User: What surface does this nanobody cover on its target, a WYL domain-containing protein from Pseudomonas?

Target: MELIADVHPQIATLLRETPLSHQQDLSDLPSEDWKRLHAKVPLDRETLWWIFGLNDNIRVHAPQVWVDEIRQRLRSMQAFYLEACPA

Starting nanobody: QVQLVESGGGLVQPGGRLRLSCAASGFTFSLFILQWYRQSPGTERELVAAIASFGGITDYGDSVKGRFTISRDNAKTTVYLEMNSLKPEDTATYYCSAFTPSGRYWGRGTQVTVSS

Folding the sequences together gives this model.
Amino acid sequence: MELIADVHPQIATLLRETPLSHQQDLSDLPSEDWKRLHAKVPLDRETLWWIFGLNDNIRVHAPQVWVDEIRQRLRSMQAFYLEACPA
Amino acid sequence: QVQLVESGGGLVQPGGRLRLSCAASGFTFSLFILQWYRQSPGTERELVAAIASFGGITDYGDSVKGRFTISRDNAKTTVYLEMNSLKPEDTATYYCSAFTPSGRYWGRGTQVTVSS
Repeated sequence: MELIADVHPQIATLLRETPLSHQQDLSDLPSEDWKRLHAKVPLDRETLWWIFGLNDNIRVHAPQVWVDEIRQRLRSMQAFYLEACPA
Repeated sequence: QVQLVESGGGLVQPGGRLRLSCAASGFTFSLFILQWYRQSPGTERELVAAIASFGGITDYGDSVKGRFTISRDNAKTTVYLEMNSLKPEDTATYYCSAFTPSGRYWGRGTQVTVSS
């Protein structure tokens, strides 16, 4: 499965040292120092859990099934992190 | 050269405590999920605990939840397992593991025996 994401420069540096696959590509983005990541990765729960652990250092664009799961998790977590805006 | 070296295993009485350590080298530690697995003779390895790349989330097997705590120190490239309220059922070889989508590394294991 093709992972398409933007990653923080620190993550990009680490990924150059330890690529996710032989077909990993990291390219520049306009107007920011984050990098566009393309890599073939397994479509499984352990890989998704690895992505969750990168937290706000990754913006996932594809596959859509992972984007949807990330959005659902963020909605579920909102109450823990919105202390400054009680309903 | 990748190395994962477990330590801290041993013989302990039921209800006792142990702290396992796994020292890592030869790879980009902070990029990897760190995990503890265990295996008794004649069984499959089972996940005991996992901690995310930057330590933000953890996960535990049902049989150890509330008794074991995983943690990591990225500066020391070390992952820990604090084991409390140990039971005879916890007797196993405990293995350190490191995972990214590109692959997985294993340590040699350390023996934990819970017996009176």

Expert: It covers a largely nonpolar, helical patch: target I11, L14, L15, W49, W50 and L54, alongside acidic E46 and a loop bearing T18 and L20. Numbering is sequential along each chain, not an antibody scheme. All structures and binding effects here are computed estimates, unchecked by experiment.

User: Round 1 makes the binder replacements S30->N and R104->N. S30 grazes target L14, and R104, in CDR3, forms a salt bridge with target E46.

Expert: The pair is inferior to the start by the score, and no reliable pose emerges. Neutral asparagine cannot preserve the salt bridge, a plausible cause.

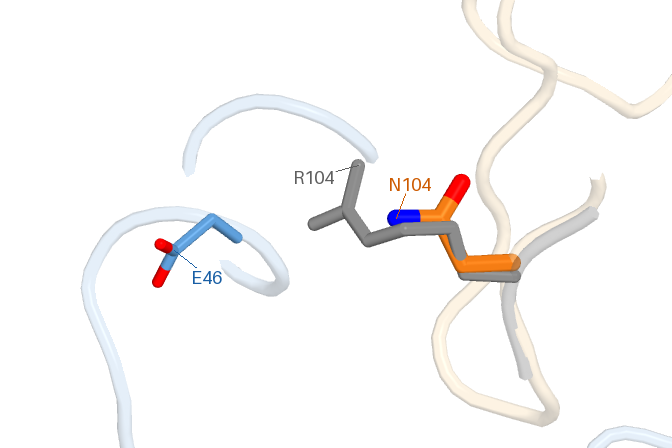
R104->N near E46, with old side chains gray, new ones orange and target residues blue. These views use one predicted model apiece and draw its polar contacts as dashes; a bond that most other predictions lack is treated as absent in the text.

User: Round 2 tries F99->V and P101->M in CDR3. F99 rests against target E46, and P101 nestles among target L20, V41, T47 and W50.

Expert: By the score this is far inferior, with no trustworthy placement. Proline's compact ring may both fit that hollow and brace the loop, though either replacement could be responsible.

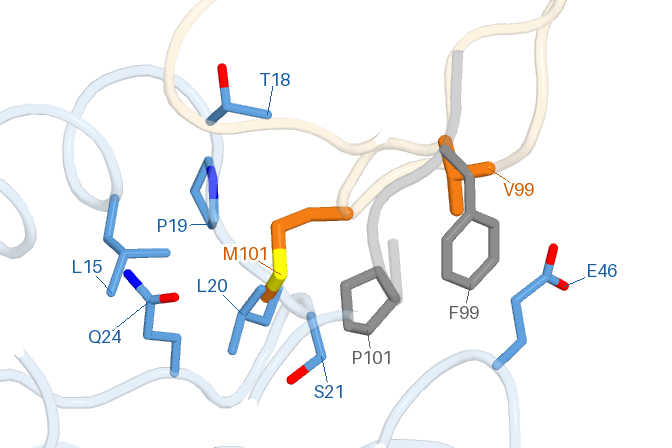
P101->M and F99->V, overlaid on the earlier pose, near target L20 and E46.

User: Round 3 brings S53->K and I57->E to CDR2, where S53 hydrogen-bonds to target W50 and I57 touches target W49.

Expert: The variant is far inferior by the score, and its pose is uncertain. Two charges may be costly to bury beside tryptophans.

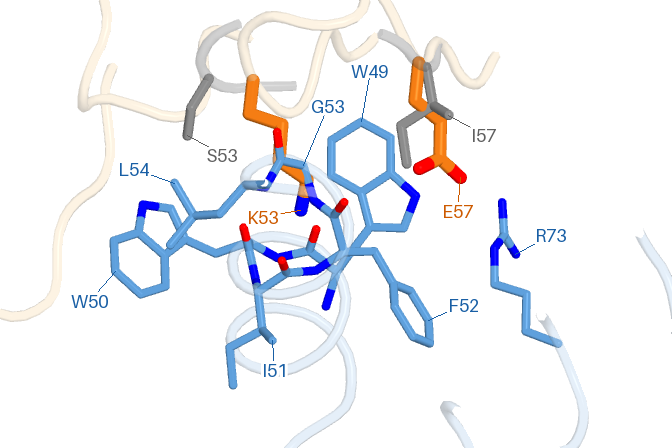
S53->K and I57->E, overlaid on the earlier pose, near target W49 and W50.

User: What about F54->M and I57->M in round 4? F54 lies against target I11 and L54, and I57 against W49.

Expert: This is superior by the score and becomes the running best. Binder M54 keeps both contacts, while M57 spreads across target W49, F52 and G53. Methionine's flexible, nonpolar reach probably helps, though neither replacement is tested alone.

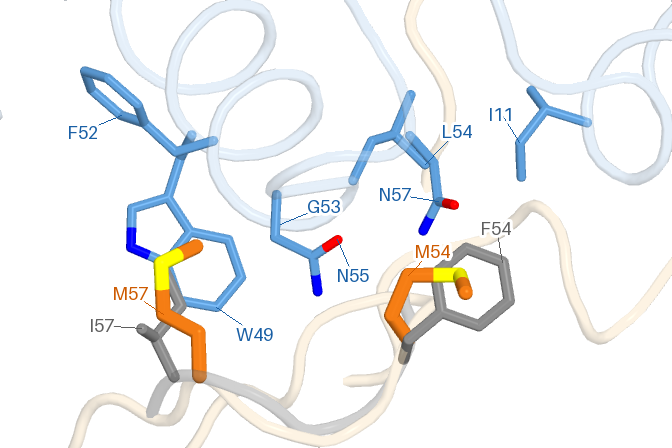
F54->M and I57->M among target I11, W49, F52, G53 and L54.

User: Round 5 combines S30->K, at the edge of target L14, with M57->D, on that W49 patch.

Expert: It is inferior to the running best by the score. K30 contacts L14 and D57 forms a salt bridge with target R73, but the packing at 57 disappears, as does binder A52's contact with target G53. The ion pair apparently cannot compensate.

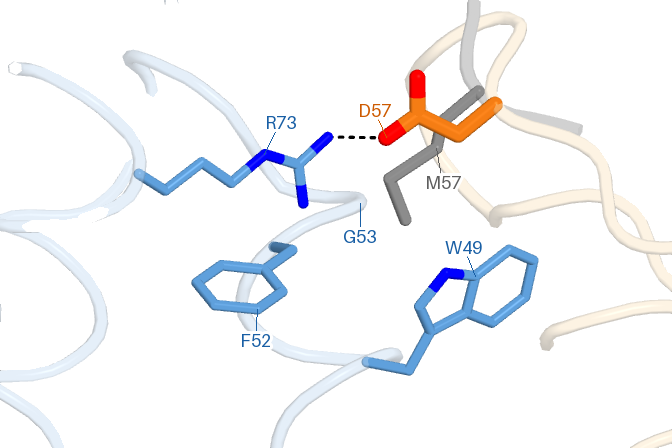
M57->D near target W49, F52, G53 and R73.

User: Round 6 has S53->T and F99->P. S53 now just brushes target G53 and L54, while F99 still meets E46.

Expert: The result is far inferior by the score, without a dependable pose. Proline removes the aromatic ring and might distort CDR3, but threonine could contribute too.

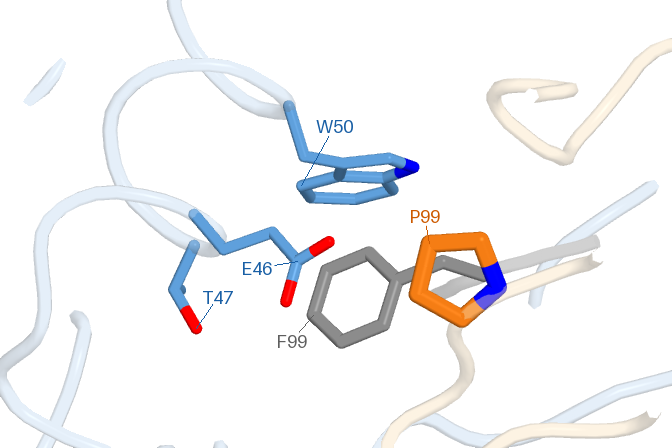
F99->P, overlaid on the earlier pose, near target E46, T47 and W50.

User: In round 7 come S30->Q, beside target L14, and M54->R, against target I11 and L54.

Expert: The two designs are about level by the score, so the running best stays. Q30 leans on L14, while R54 keeps L54 and loses I11. Position 54 may be exposed enough to tolerate a charge.

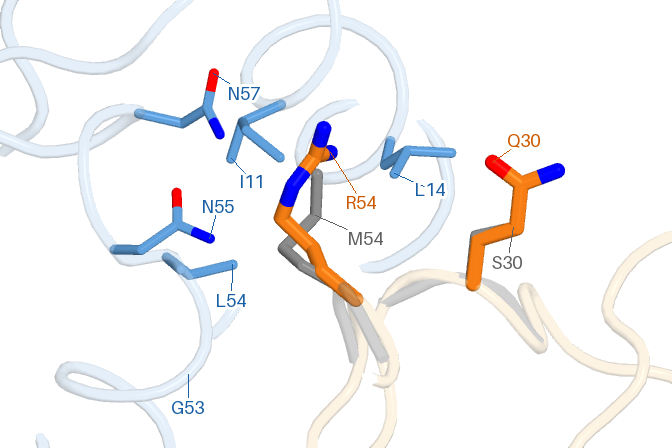
M54->R and S30->Q near target I11, L14 and L54.

User: Round 8 pairs L31->V with P101->F. L31, in CDR1, contacts target L14, L15, T18 and W50, and its backbone hydrogen-bonds to W50. P101 occupies the hollow by L20.

Expert: Far inferior by the score, this variant has no convincing pose. Valine may underfill one site, or phenylalanine crowd the other.

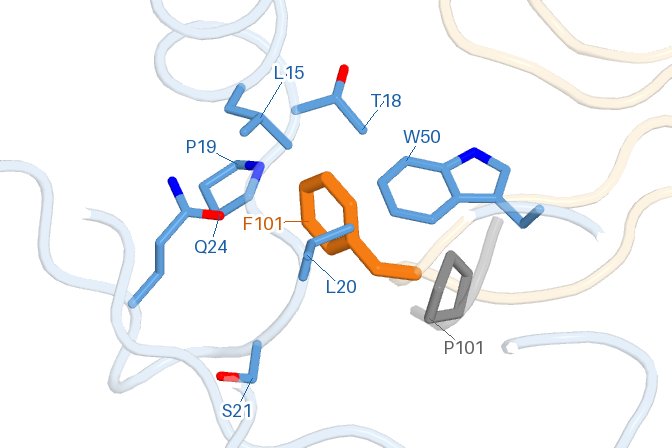
P101->F, overlaid on the earlier pose, near target T18, L20 and W50.

User: Round 9 makes M54->F, by target I11 and L54, and F99->L, by target E46.

Expert: By the score it is inferior. F54 adds target L14, L99 still touches E46, and binder S53 regains its bond to W50, while binder Q35 loses its bond to E46. These contacts do not clearly explain the decline.

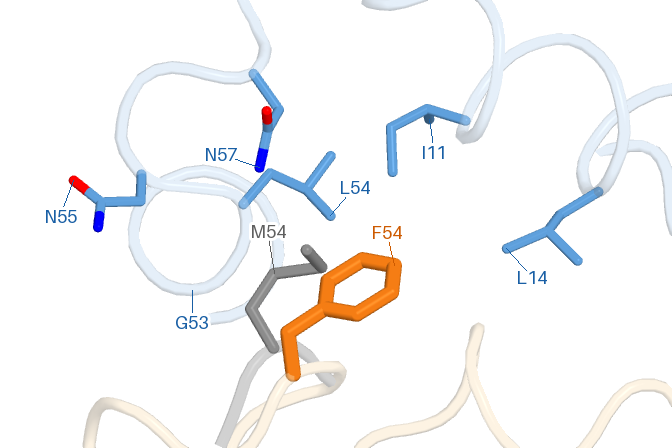
M54->F near target I11, L14 and L54.

User: Round 10 tries Q35->N and R104->N, where both old residues make polar contacts with target E46.

Expert: That is far inferior by the score. Neither asparagine holds a lasting contact, although binder F99 picks up target T47. The shorter side chains seem to leave E46's charge without a partner.

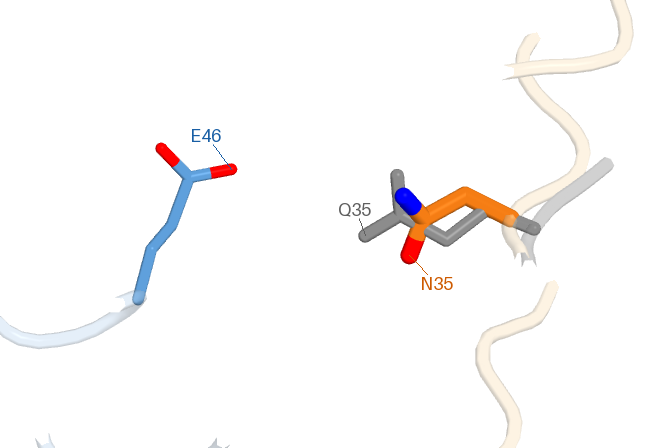
Q35->N near target E46.

User: How do L31->S and M57->F fare in round 11? L31 sits between target L14, L15, T18 and W50, and M57 covers W49, F52 and G53.

Expert: They are far inferior by the score. S31 retains only the backbone bond, and F57 keeps W49 and F52. Binder S102 gains a bond to target P19's backbone, but binder T28 loses L14 and T18, and P101 loses V41. Emptying the nonpolar site at 31 probably loosens its surroundings.

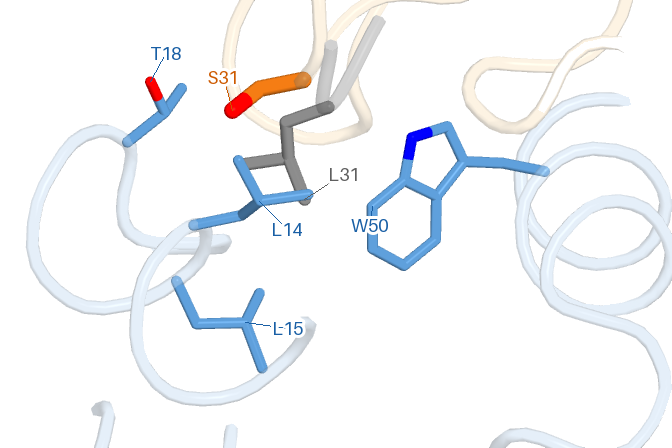
L31->S among target L14, L15, T18 and W50.

User: Round 12 introduces A50->G and M57->V, both at residues resting on target W49.

Expert: The combination is inferior by the score. Both new residues scarcely reach W49, binder A52 loses it too, and Q35's bond to E46 goes. Smaller residues likely leave the tryptophan poorly covered.

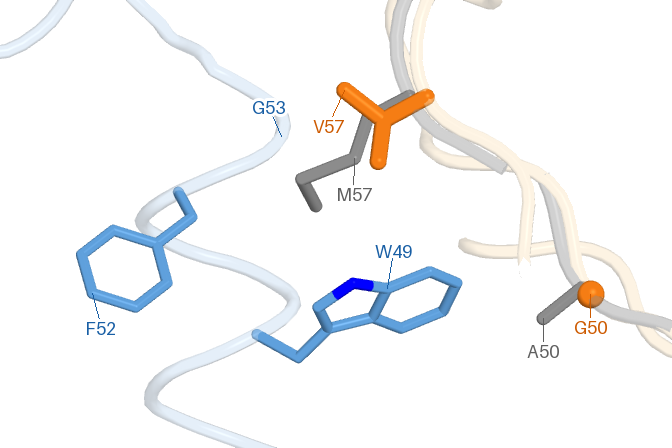
M57->V and A50->G near target W49, F52 and G53.

User: Round 13 makes S53->Q and T100->V. S53 skims target G53 and L54, and T100 skims target W50.

Expert: Together they are superior by the score and enter the running best. Q53 hydrogen-bonds to W50's backbone and settles against G53 and L54, while V100 packs against W50. Binder S102 bonds to P19's backbone, and A52 loses G53. Glutamine's reach and valine's added methyl may both help enclose the tryptophan.

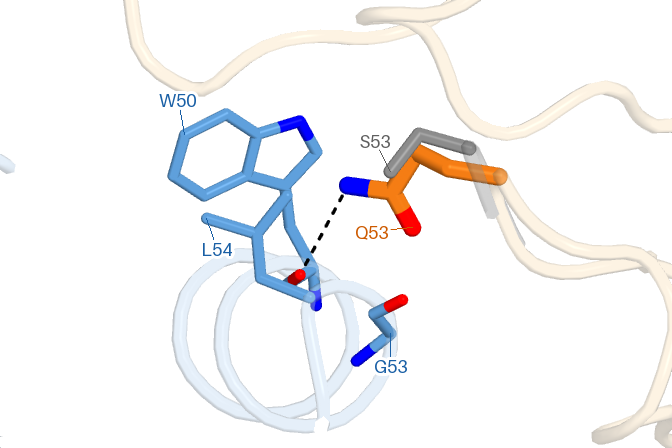
S53->Q beside target W50, G53 and L54.

User: Round 14 tries Q53->E, at that bond to target W50, and P101->R, in the hollow lined by target L20 and V41.

Expert: By the score the pair is far inferior, and no pose is credible. Glutamate lacks glutamine's hydrogen-bond donor, and arginine probably suits the nonpolar hollow poorly.

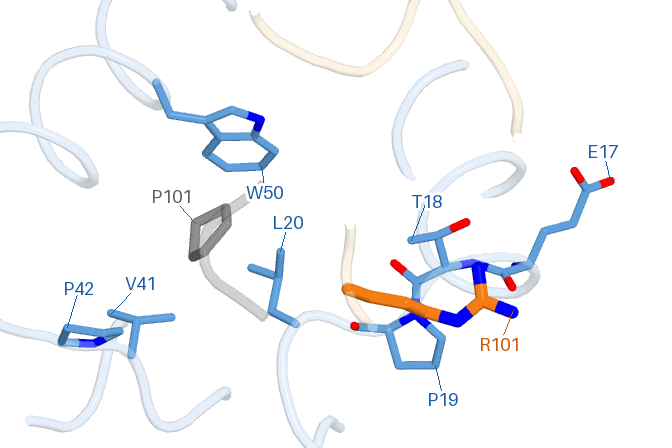
P101->R, overlaid on the earlier pose, near target L20, V41 and W50.

User: Round 15 takes L31->I and I33->T. L31 touches target L14, L15, T18 and W50, and I33 touches W49 and W50.

Expert: This design is superior by the score, so both replacements carry forward. I31 keeps leucine's contacts and adds target I11, while T33 retains both tryptophans. Q35's bond to E46 is lost, suggesting it is dispensable. Isoleucine may fit better, but the credit cannot be divided.

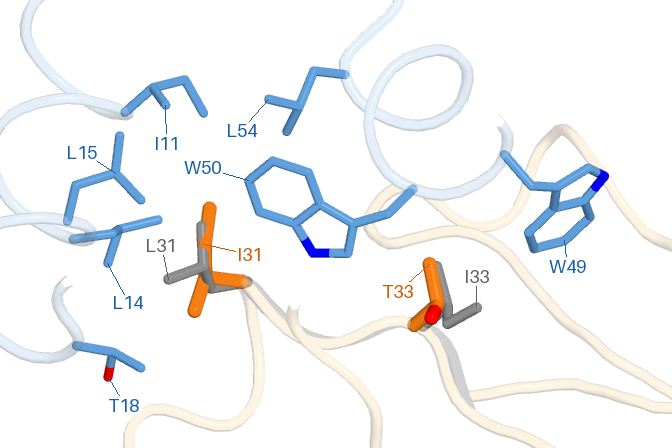
L31->I and I33->T near target I11, L14, W49 and W50.

User: Round 16 involves S102->A and R104->Y. S102 bonds to target P19's backbone and touches L20, and R104 pairs with target E46.

Expert: It is inferior by the score, leaving the running best unchanged. A102 still touches L20 and bonds to it backbone to backbone, and binder D59 gains a salt bridge with target R45. Y104 hardly reaches E46, so the lost charge pair is again a likely cause.

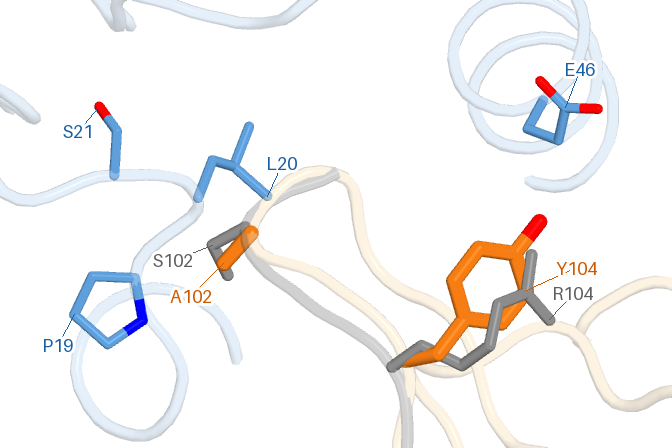
S102->A and R104->Y near target P19, L20 and E46.

User: Which design is best overall?

Expert: Round 15's, which is far superior to the start by the score and has a confidently predicted interface. It carries L31->I, I33->T, S53->Q, F54->M, I57->M and T100->V.

Final nanobody: QVQLVESGGGLVQPGGRLRLSCAASGFTFSIFTLQWYRQSPGTERELVAAIAQMGGMTDYGDSVKGRFTISRDNAKTTVYLEMNSLKPEDTATYYCSAFVPSGRYWGRGTQVTVSS

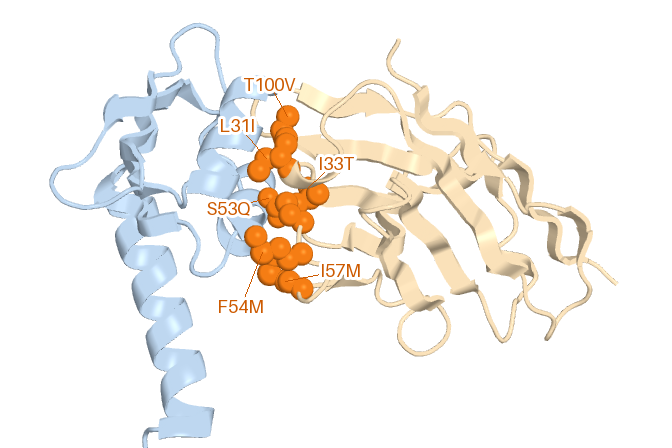
The final complex, with the target pale blue, the binder pale orange and changed side chains as orange spheres.

User: What does this target want from a binder?

Expert: The predictions favor close, mostly nonpolar cover of target W49 and W50. On the binder, that means isoleucine or leucine at 31, threonine or isoleucine at 33, alanine at 50 and 52, methionine at 57, valine at 100, and F99 and P101 retained. Polar anchors complete the interface: T28 to target E17 and T18, Q53 to W50's backbone, S102 to P19's backbone and R104 to E46. Positions 30 and 54 appear more tolerant.

The predictions disfavor shrinking 31, placing acids at 57, charging 53, replacing F99 or P101, and removing R104's charge. Since every round changes two residues, each preference remains an inference.